# A nanobody on the helical face of an RNA recognition motif

The surface this nanobody covered lies on an RRM domain-containing protein from Euteleostomi. It takes in parts of two helices and the neighboring strand and loops, and mixes hydrophobic side chains with polar ones.

Target sequence: LASTIVQVTNLSSAVSSEQMRTLFAFLGDIEELRLYPPDNTPLSFSSKVCYVKYREPSSVGVAQHLTNTVFIDRALIVVPCFLQPTVL

Starting nanobody: QVQLVESGGGLVQAGGSLRLSCAASGISLGGALNAWYRQDPGKQRALVARIAPRGAIGYDDSVKGRFTISRDNAKNTVHLQMNSLKPEDTAVYYCNAFTLRSGSQYWGQGTQVTVSS

Folding the sequences together gives this model.
């Protein structure tokens, strides 16, 4: 079974969902994207996590190549996720 | 201040070629994801071609084999060579840069490409 979802961690606390969509759209067609905590949350964590569901499973492999790429102030960790889309 | 300036658009007959150029100031394109987008009347901008900082390239299926994106880091420019042009390639073409260090996206003003039959 091939996942269509990546989990992206070690994100800057400054990142927005629009920035995440812009970056990850270069890697494939996005069906859903959820950033936690959501944009404009009054209390934020020191880091954020984002889930990206792609249309094609092959985009998951492409997206994993961004692991260890510095985005804003932290190196991304991009791994496949087998969560149901409704967790997004 | 960051500025992207497109050039090279114009009117061309079907089957012809154009070379679009995008000159950047205020940022280094070598540290950015660079792309060309197009906009049809009444529609959102759509990705045409992209080039990553390490040189990985992607194209929309409709232009594969006809268009070539390239970047000249010494001149701080990105280019789109457009061959075998078709009337459906008619659009405003925009240069785009997305910098990974700041998470910032920048757009040029656009250049019109018109392909007559």
């Amino acid at each position: 079974l091939a996942s269509t979802i990546v989990q992206v961690t070690n994100l800057s606390s400054a990142v927005s969902s629009e920035q995440m969509r812009t970056l990850f759209a270069f890697l494939g067609d996005i069906e859903e994207l959820r950033l936690y905590p959501p944009d404009n949350t009054p209390l934020s964590f020191s880091s954020k996590v984002c889930y990206v569901k792609y249309r094609e499973p092959s985009s998951v492999g492409v997206a994993q190549h961004l692991t260890n790429t510095v985005f804003i102030d932290r190196a991304l960790i991009v791994v496949p996720c087998f969560l149901q889309p409704t967790v997004l | 201040q960051v500025q992207l300036v497109e050039s090279g658009g114009g009117l061309v007959q079907a089957g012809g070629s154009l070379r679009l150029s995008c000159a950047a100031s205020g940022i280094s394109l070598g540290g950015a994801l660079n792309a060309w987008y197009r906009q049809d009347p009444g529609k959102q901008r759509a990705l045409v071609a992209r080039i990553a900082p390490r040189g990985a390239i992607g194209y929309d299926d409709s232009v594969k084999g006809r268009f070539t994106i390239s970047r000249d880091n010494a001149k701080n420019t990105v280019h789109l060579q457009m061959n075998s042009l078709k009337p459906e390639d008619t659009a405003v073409y925009y240069c785009n840069a997305f910098t990974l260090r700041s998470g910032s996206q920048y757009w040029g003003q656009g250049t019109q490409v018109t392909v007559s039959s």

Numbering runs sequentially along each chain, without an antibody numbering scheme. In the starting model, the binder's L33 and A35 (CDR1) and R50 (CDR2) surrounded target F26. In CDR3, F98 lay against target T22, L23 and F71, while L100 paired its backbone with that of target I72.

Every structure and effect here was computed, and none has been confirmed by experiment. Each variant was built from and compared with the best design so far, called the template. All mutations are in the binder.

## CDR3 and target F71

Swapping in F98M+R101Y left the binder predicted to be weaker. F98 had rested against target T22, L23 and F71, while R101, also in CDR3, only grazed I72. The variant could not be placed reliably on the target. Losing a rigid ring from a hydrophobic patch is a plausible cause, but the mutations were not tested separately.

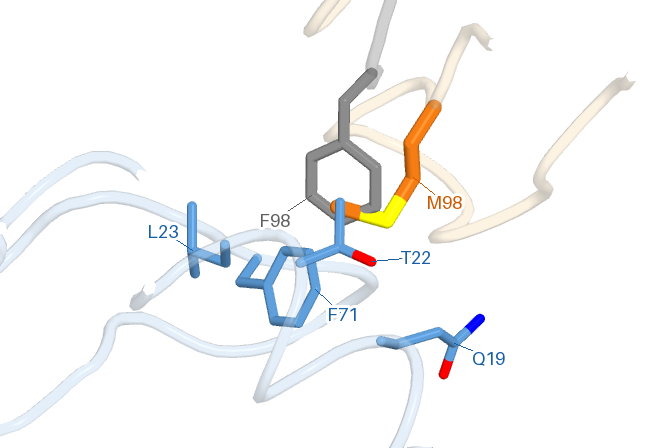
F98M beside target Q19, T22, L23 and F71, with the old side chain in gray, the new one in orange and target residues in blue. Each close-up shows one of several predicted models, with close polar atoms joined by dashes; the text goes by what most predictions agree on, which may be fewer bonds.

L100T was classed as reducing predicted affinity. The leucine had leaned on target F71 and hydrogen bonded to I72, backbone to backbone. With threonine, the position of the binder became uncertain. A shorter, more polar side chain may cover F71 too poorly to steady this stretch of CDR3.

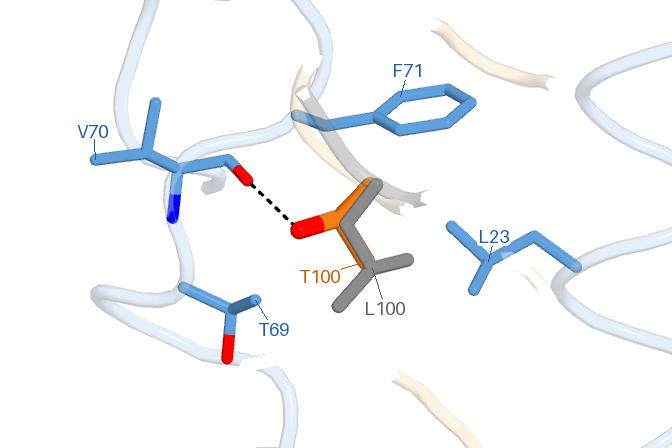
L100T with target L23, T69, V70 and F71.

## CDR2, CDR1 and the two helices

Modelling suggested that A56Y enhanced recognition of the target. Alanine at this CDR2 position had made no lasting contact, whereas tyrosine reached V62 and H65 on a target helix. The larger side chain probably helped by covering surface that a methyl group could not reach. This variant became the template.

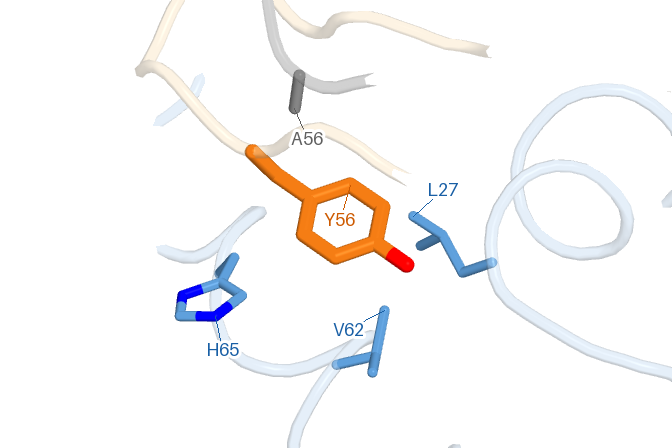
A56Y with target L27, V62 and H65.

With R54Y installed, the binder was predicted to be equivalent to the template. R54, in CDR2, had lain against target N68 and hydrogen bonded to its backbone, while tyrosine only brushed T69. Those arginine contacts apparently added little at this stage, and the template stayed as it was.

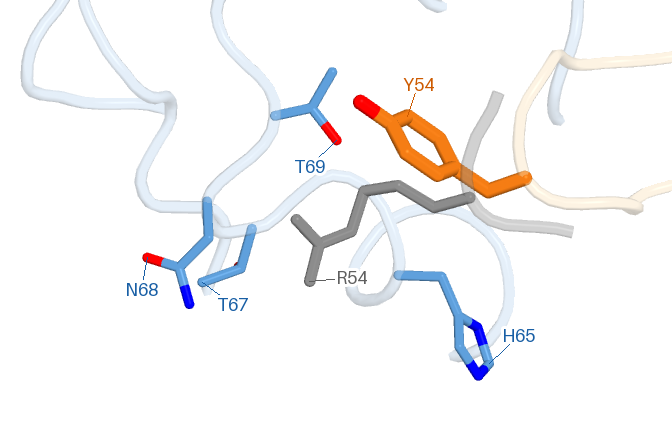
R54Y with target H65, T67, N68 and T69.

Compared with the template, the binder carrying L33N showed essentially no change in predicted affinity. Leucine had touched target L23 and F26, and asparagine kept only F26. Elsewhere, binder R54 gained a hydrogen bond to target T69, and binder S102 lost a backbone hydrogen bond to Q19. Gains and losses may have cancelled. The mutation was not kept.

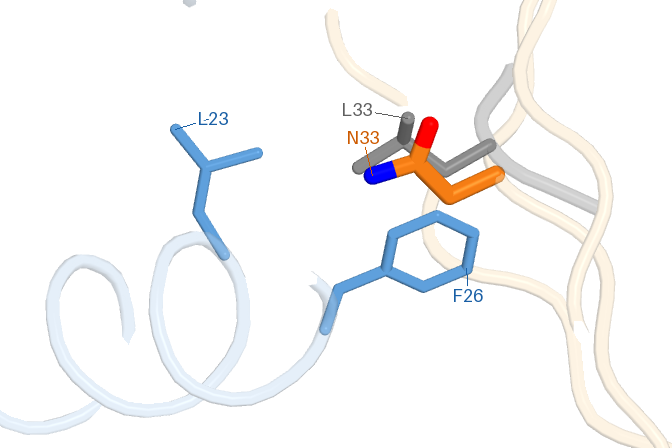
L33N with target L23 and F26.

When P53N was evaluated, it helped predicted binding and joined the template. The CDR2 proline had no consistent target contact, and asparagine only skimmed L66 and T69. More happened elsewhere: binder R50 hydrogen bonded to the backbone of target A25, R54 bonded to T69, and F98 reached F26, although S102 lost its bond to Q19. Proline restricts the backbone, so replacing it may have let the loop settle more favorably.

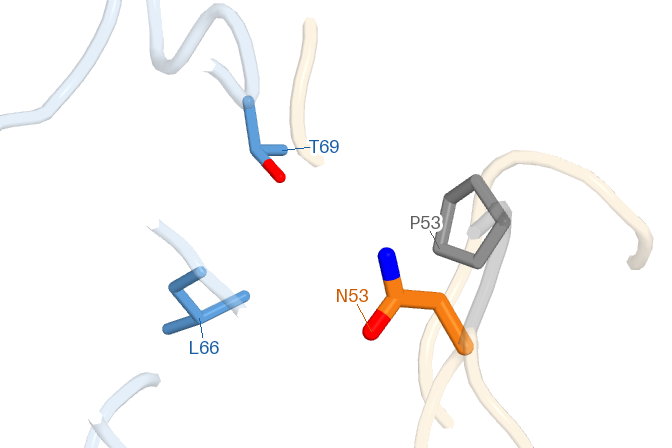
P53N with target L66 and T69.

## Around target F26

Swapping in F98W produced a far weaker binder in the prediction. Phenylalanine by now sat among target T22, L23, F26 and F71, and with tryptophan no dependable arrangement of the complex emerged. Both side chains are aromatic, so the larger indole was probably a poorer match in size or shape.

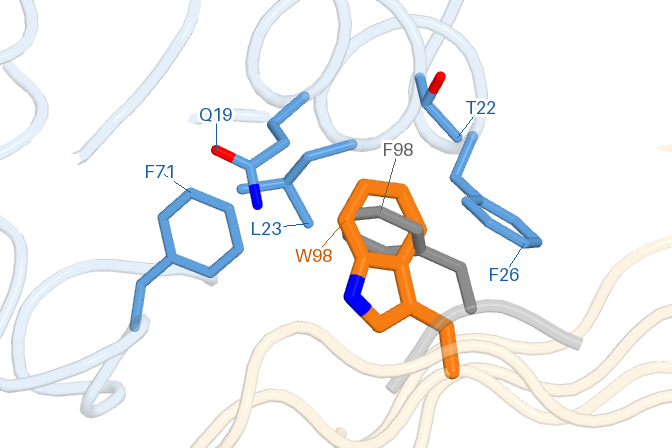
F98W with target Q19, T22, L23, F26 and F71.

The double mutant A35D+Y56N was classed as sharply reducing predicted affinity. A35 had touched target F26, and Y56 had been resting on L27 and V62. The variant had no trustworthy binding geometry. Either change could be responsible, since one put a charge beside a phenyl ring and the other removed a broad hydrophobic contact.

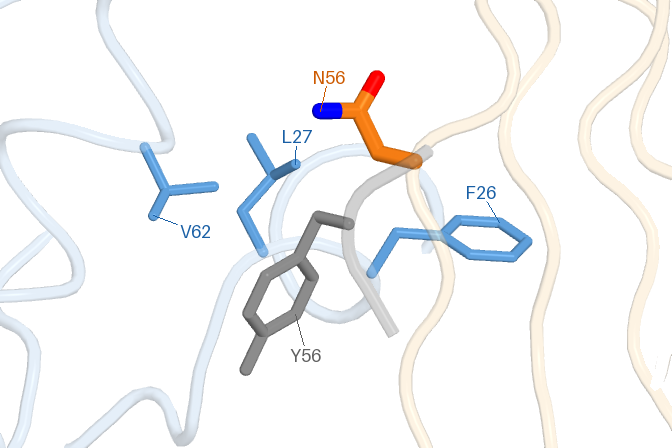
Y56N with target F26, L27 and V62.

The calculations suggested that A35I severely hindered recognition. Isoleucine touched target F26 just as alanine had, while binder L100 gained contact with F71 and Y56 lost L27. These shifts hardly explain so large a drop. One possibility is that the space beside F26 suits a methyl group, and a branched side chain disturbs the fit.

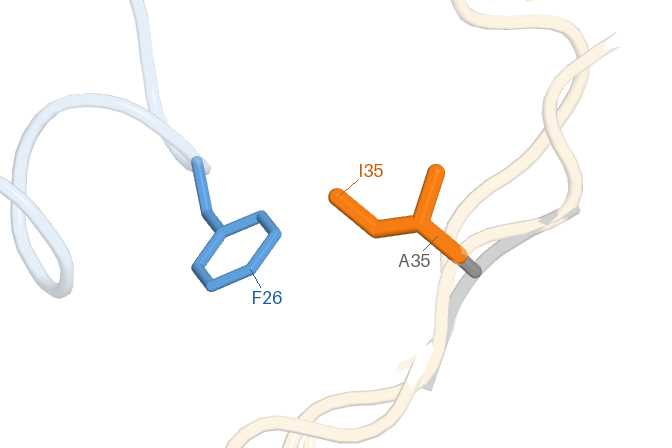
A35I beside target F26, with the old binder overlaid on the new pose.

With A52L in CDR2, the binder was predicted to be about as good as the template. Leucine made real contact with target L27, which alanine had barely reached. Binder R50 also met L27, Y56 shifted from L27 to H65, and Q105 touched T22, but R50 lost its bond to A25. The result looked like a reshuffling of contacts without net gain, and the template was unchanged.

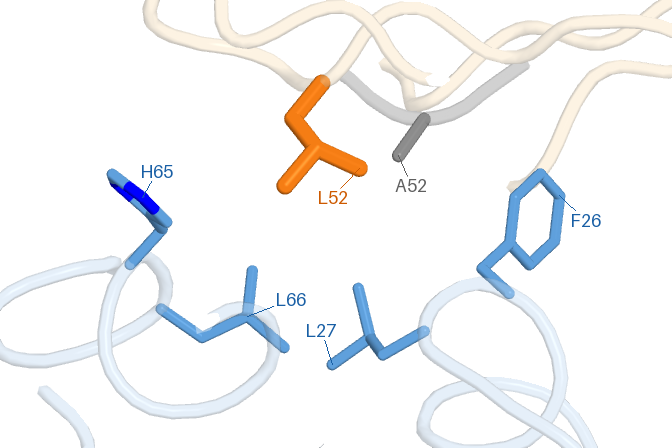
A52L with target F26, L27, H65 and L66.

Relative to the template, R50D showed a large loss of predicted affinity. Arginine had hydrogen bonded to the backbone of target A25, lain against F26 and G28, and formed a salt bridge with D29. Aspartate kept only F26, and binder Y56 lost L27. The short acid cannot donate that hydrogen bond and would be expected to repel D29, which probably accounts for the loss.

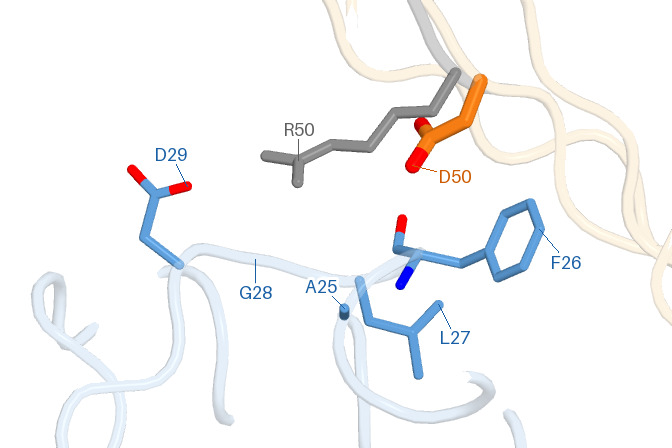
R50D with target A25, F26, L27, G28 and D29.

L33N was evaluated again, now with N53 present, and it hurt predicted binding. As before, asparagine kept target F26 and gave up L23. This time binder R50 also lost A25, Y56 lost L27 and F98 lost F26. A new bond from R54 to the T67 backbone and contact between L100 and F71 apparently did not compensate. A mutation tolerated in one template can be costly in the next.

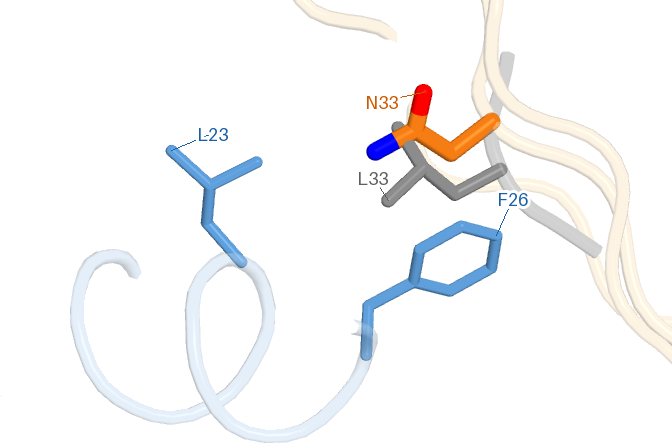
L33N, in the template containing N53, with target L23 and F26.

Swapping in F98E gave a much weaker predicted binder. The phenyl ring's contacts with target T22, L23, F26 and F71 gave way to a complex that could not be modelled with confidence. Burying a carboxylate in such a patch would strip away its water without supplying a countercharge, a likely reason for the result.

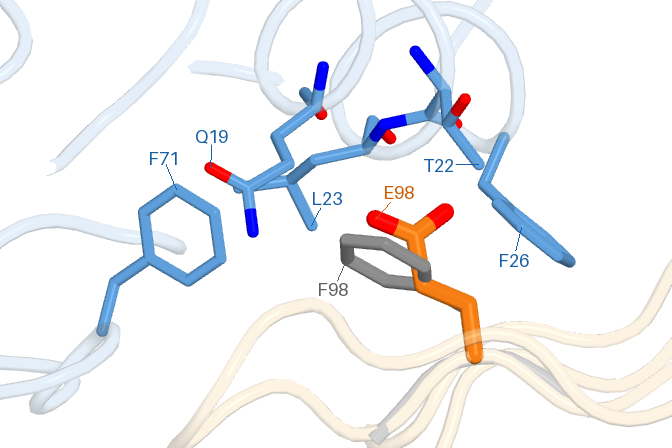
F98E with target Q19, T22, L23, F26 and F71, the variant overlaid on the earlier design's pose.

## CDR2 and CDR3 along the target's strand

R54D+S102T was classed as strongly reducing predicted affinity. R54 had hydrogen bonded to target T69 and the backbone of H65, whereas aspartate bonded only to H65. In CDR3, threonine grazed Q19 and I72 much as serine had. Binder Y56 moved from L27 to H65, and R50 lost A25. The contacts cast more suspicion on R54D, although the pair cannot be separated and arginine had been replaceable by tyrosine in an earlier template.

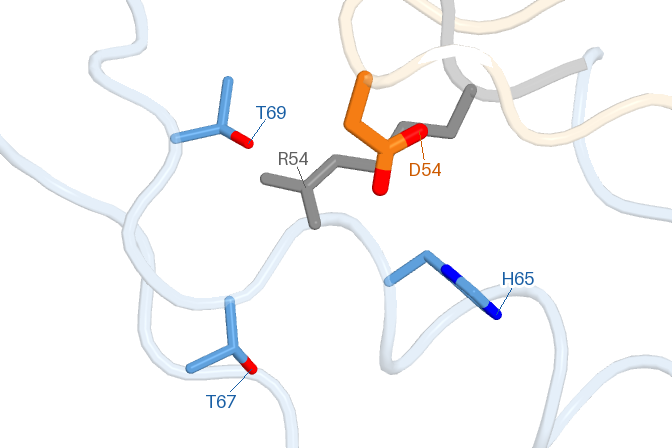
R54D with target H65, T67 and T69.

The model suggested that N53L+L100R hindered recognition. L53 made fuller contact with target L66 and T69 than asparagine had, and R100 touched T69 while preserving the backbone pairing with I72. Binder Q105 also reached T22. However, binder R50 and R54 lost their hydrogen bonds to A25 and T69, respectively. Extra packing did not guarantee a better prediction, and neither mutation can be blamed alone.

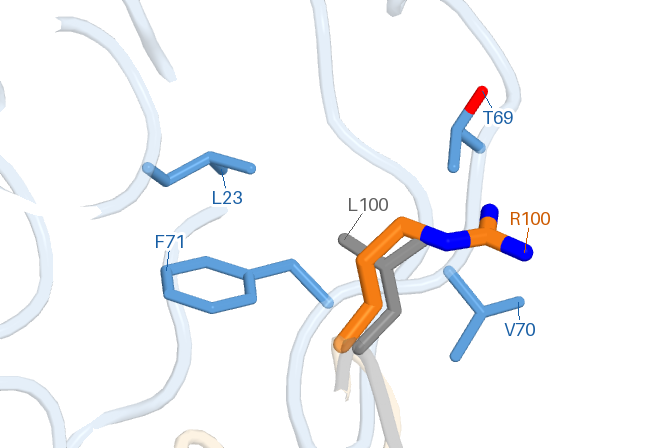
L100R with target L23, T69, V70 and F71.

With A52L+G103A installed, the binder was predicted to be superior, and it became the template. L52 again met target L27, with similar shifts at binder R50 and Y56, and N53 gained a hydrogen bond to T69. In CDR3, G103 had offered a backbone hydrogen bond to Q19, whereas alanine nestled against Q19, F71 and I72. Since A52L alone had been neutral on the same template, G103A probably made the difference, at least alongside L52. Its methyl group may fill a small gap and stiffen the loop.

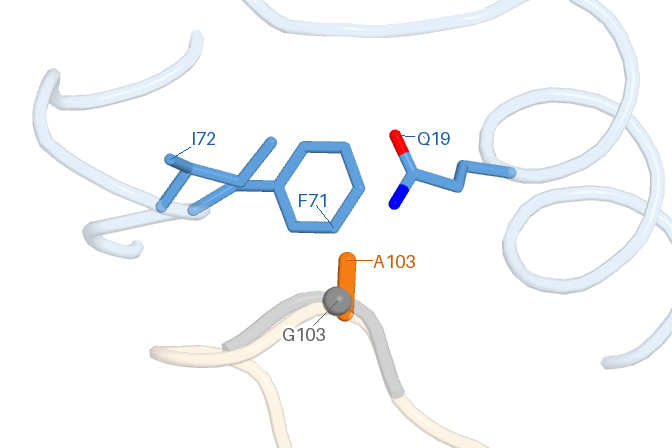
G103A with target Q19, F71 and I72.

## The patch around target L23 and F26

Compared with this template, R54F+F98W showed a large loss of predicted affinity. F54 exchanged arginine's hydrogen bonds to target H65, T67 and T69 for packing against L27, V62 and H65. W98 touched the same residues as F98. Binder L100 gained L23, but L33 lost it, R50 lost L27 and Y56 lost H65. The bulky rings may have displaced their neighbors. F98W had already fared badly alone, so the effect of R54F remained unclear.

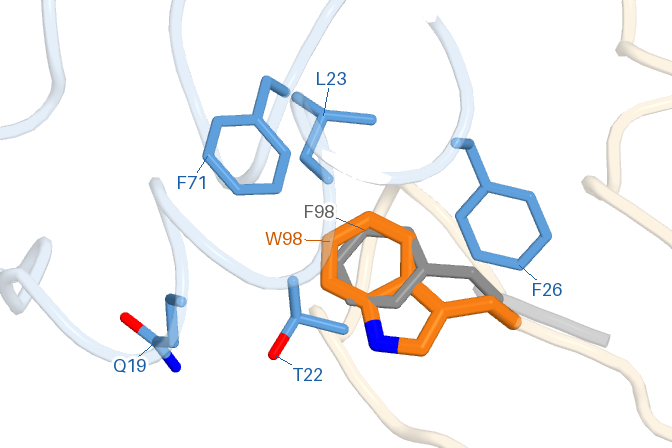
F98W with target Q19, T22, L23, F26 and F71.

On evaluation, L33R badly hurt predicted binding. Arginine kept contact with target F26 but replaced leucine's packing against L23 with hydrogen bonds to the backbone of T22 and L23. Binder N53 lost its bond to T69 and F98 lost F26, although L100 gained F71. The new bonds probably could not repay the cost of bringing a charge into a hydrophobic site.

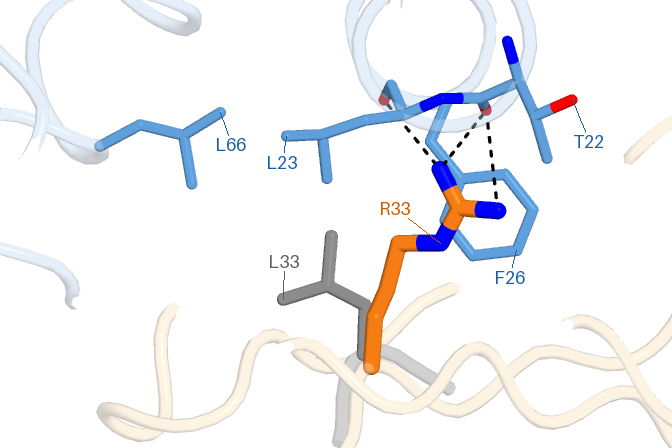
L33R with target T22, L23, F26 and L66.

Swapping in L33M+Y56M yielded a stronger predicted binder, and both mutations were kept. M33 retained target L23 and F26 and extended to L66, while M56 rested on H65 as tyrosine had. Binder R50 lost L27 and L100 lost T69. Methionine's flexible, nonpolar reach at position 33 is an appealing explanation, but neither mutation was tested alone.

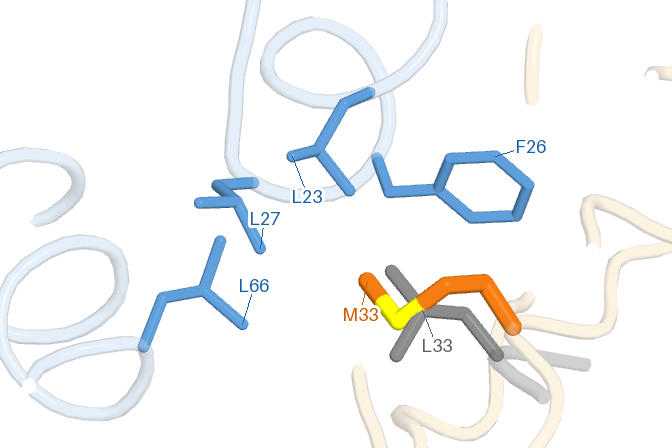
L33M with target L23, F26, L27 and L66.

## What this surface asks of a binder

That last variant was the best overall. It differed from the start by L33M+A52L+P53N+A56M+G103A and was predicted to bind far better, with a confidently modelled interface.

Final nanobody: QVQLVESGGGLVQAGGSLRLSCAASGISLGGAMNAWYRQDPGKQRALVARILNRGMIGYDDSVKGRFTISRDNAKNTVHLQMNSLKPEDTAVYYCNAFTLRSASQYWGQGTQVTVSS

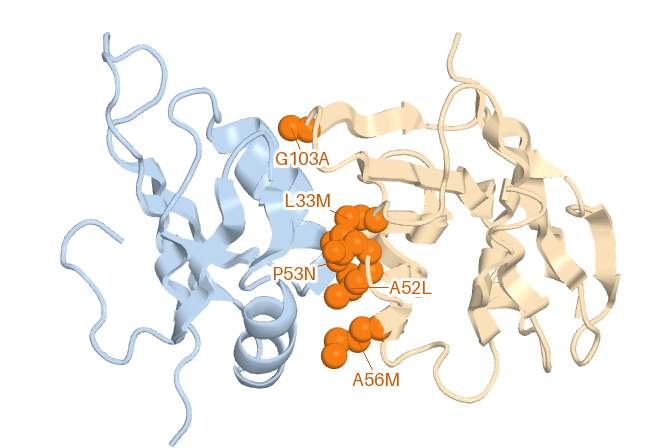
The final complex, with the target in pale blue, the binder in pale orange and side chains that differ from the start as orange spheres.

The predictions favored a close, mostly nonpolar fit around target L23, F26 and F71. That meant phenylalanine at binder position 98, alanine at 35, and methionine or leucine at 33. Leucine was the preferred residue at 100, where the backbone paired with target I72, and alanine suited 103, beside Q19, F71 and I72.

In CDR2, they favored arginine at 50, which hydrogen bonded to the backbone of target F26 in the final model, and asparagine over proline at 53. Position 56 did well with tyrosine or methionine reaching target H65. Leucine at 52 covered L27 but brought no gain alone, and arginine at 54 was retained without clearly being essential.

The changes to avoid, according to these predictions, were extra bulk at 35 or 98, charge at 33 or 98, an acid at 50, and threonine at 100. Asparagine at 33 was at best neutral, and acids at 35 and 54 remained suspect, having appeared only in unfavorable pairs.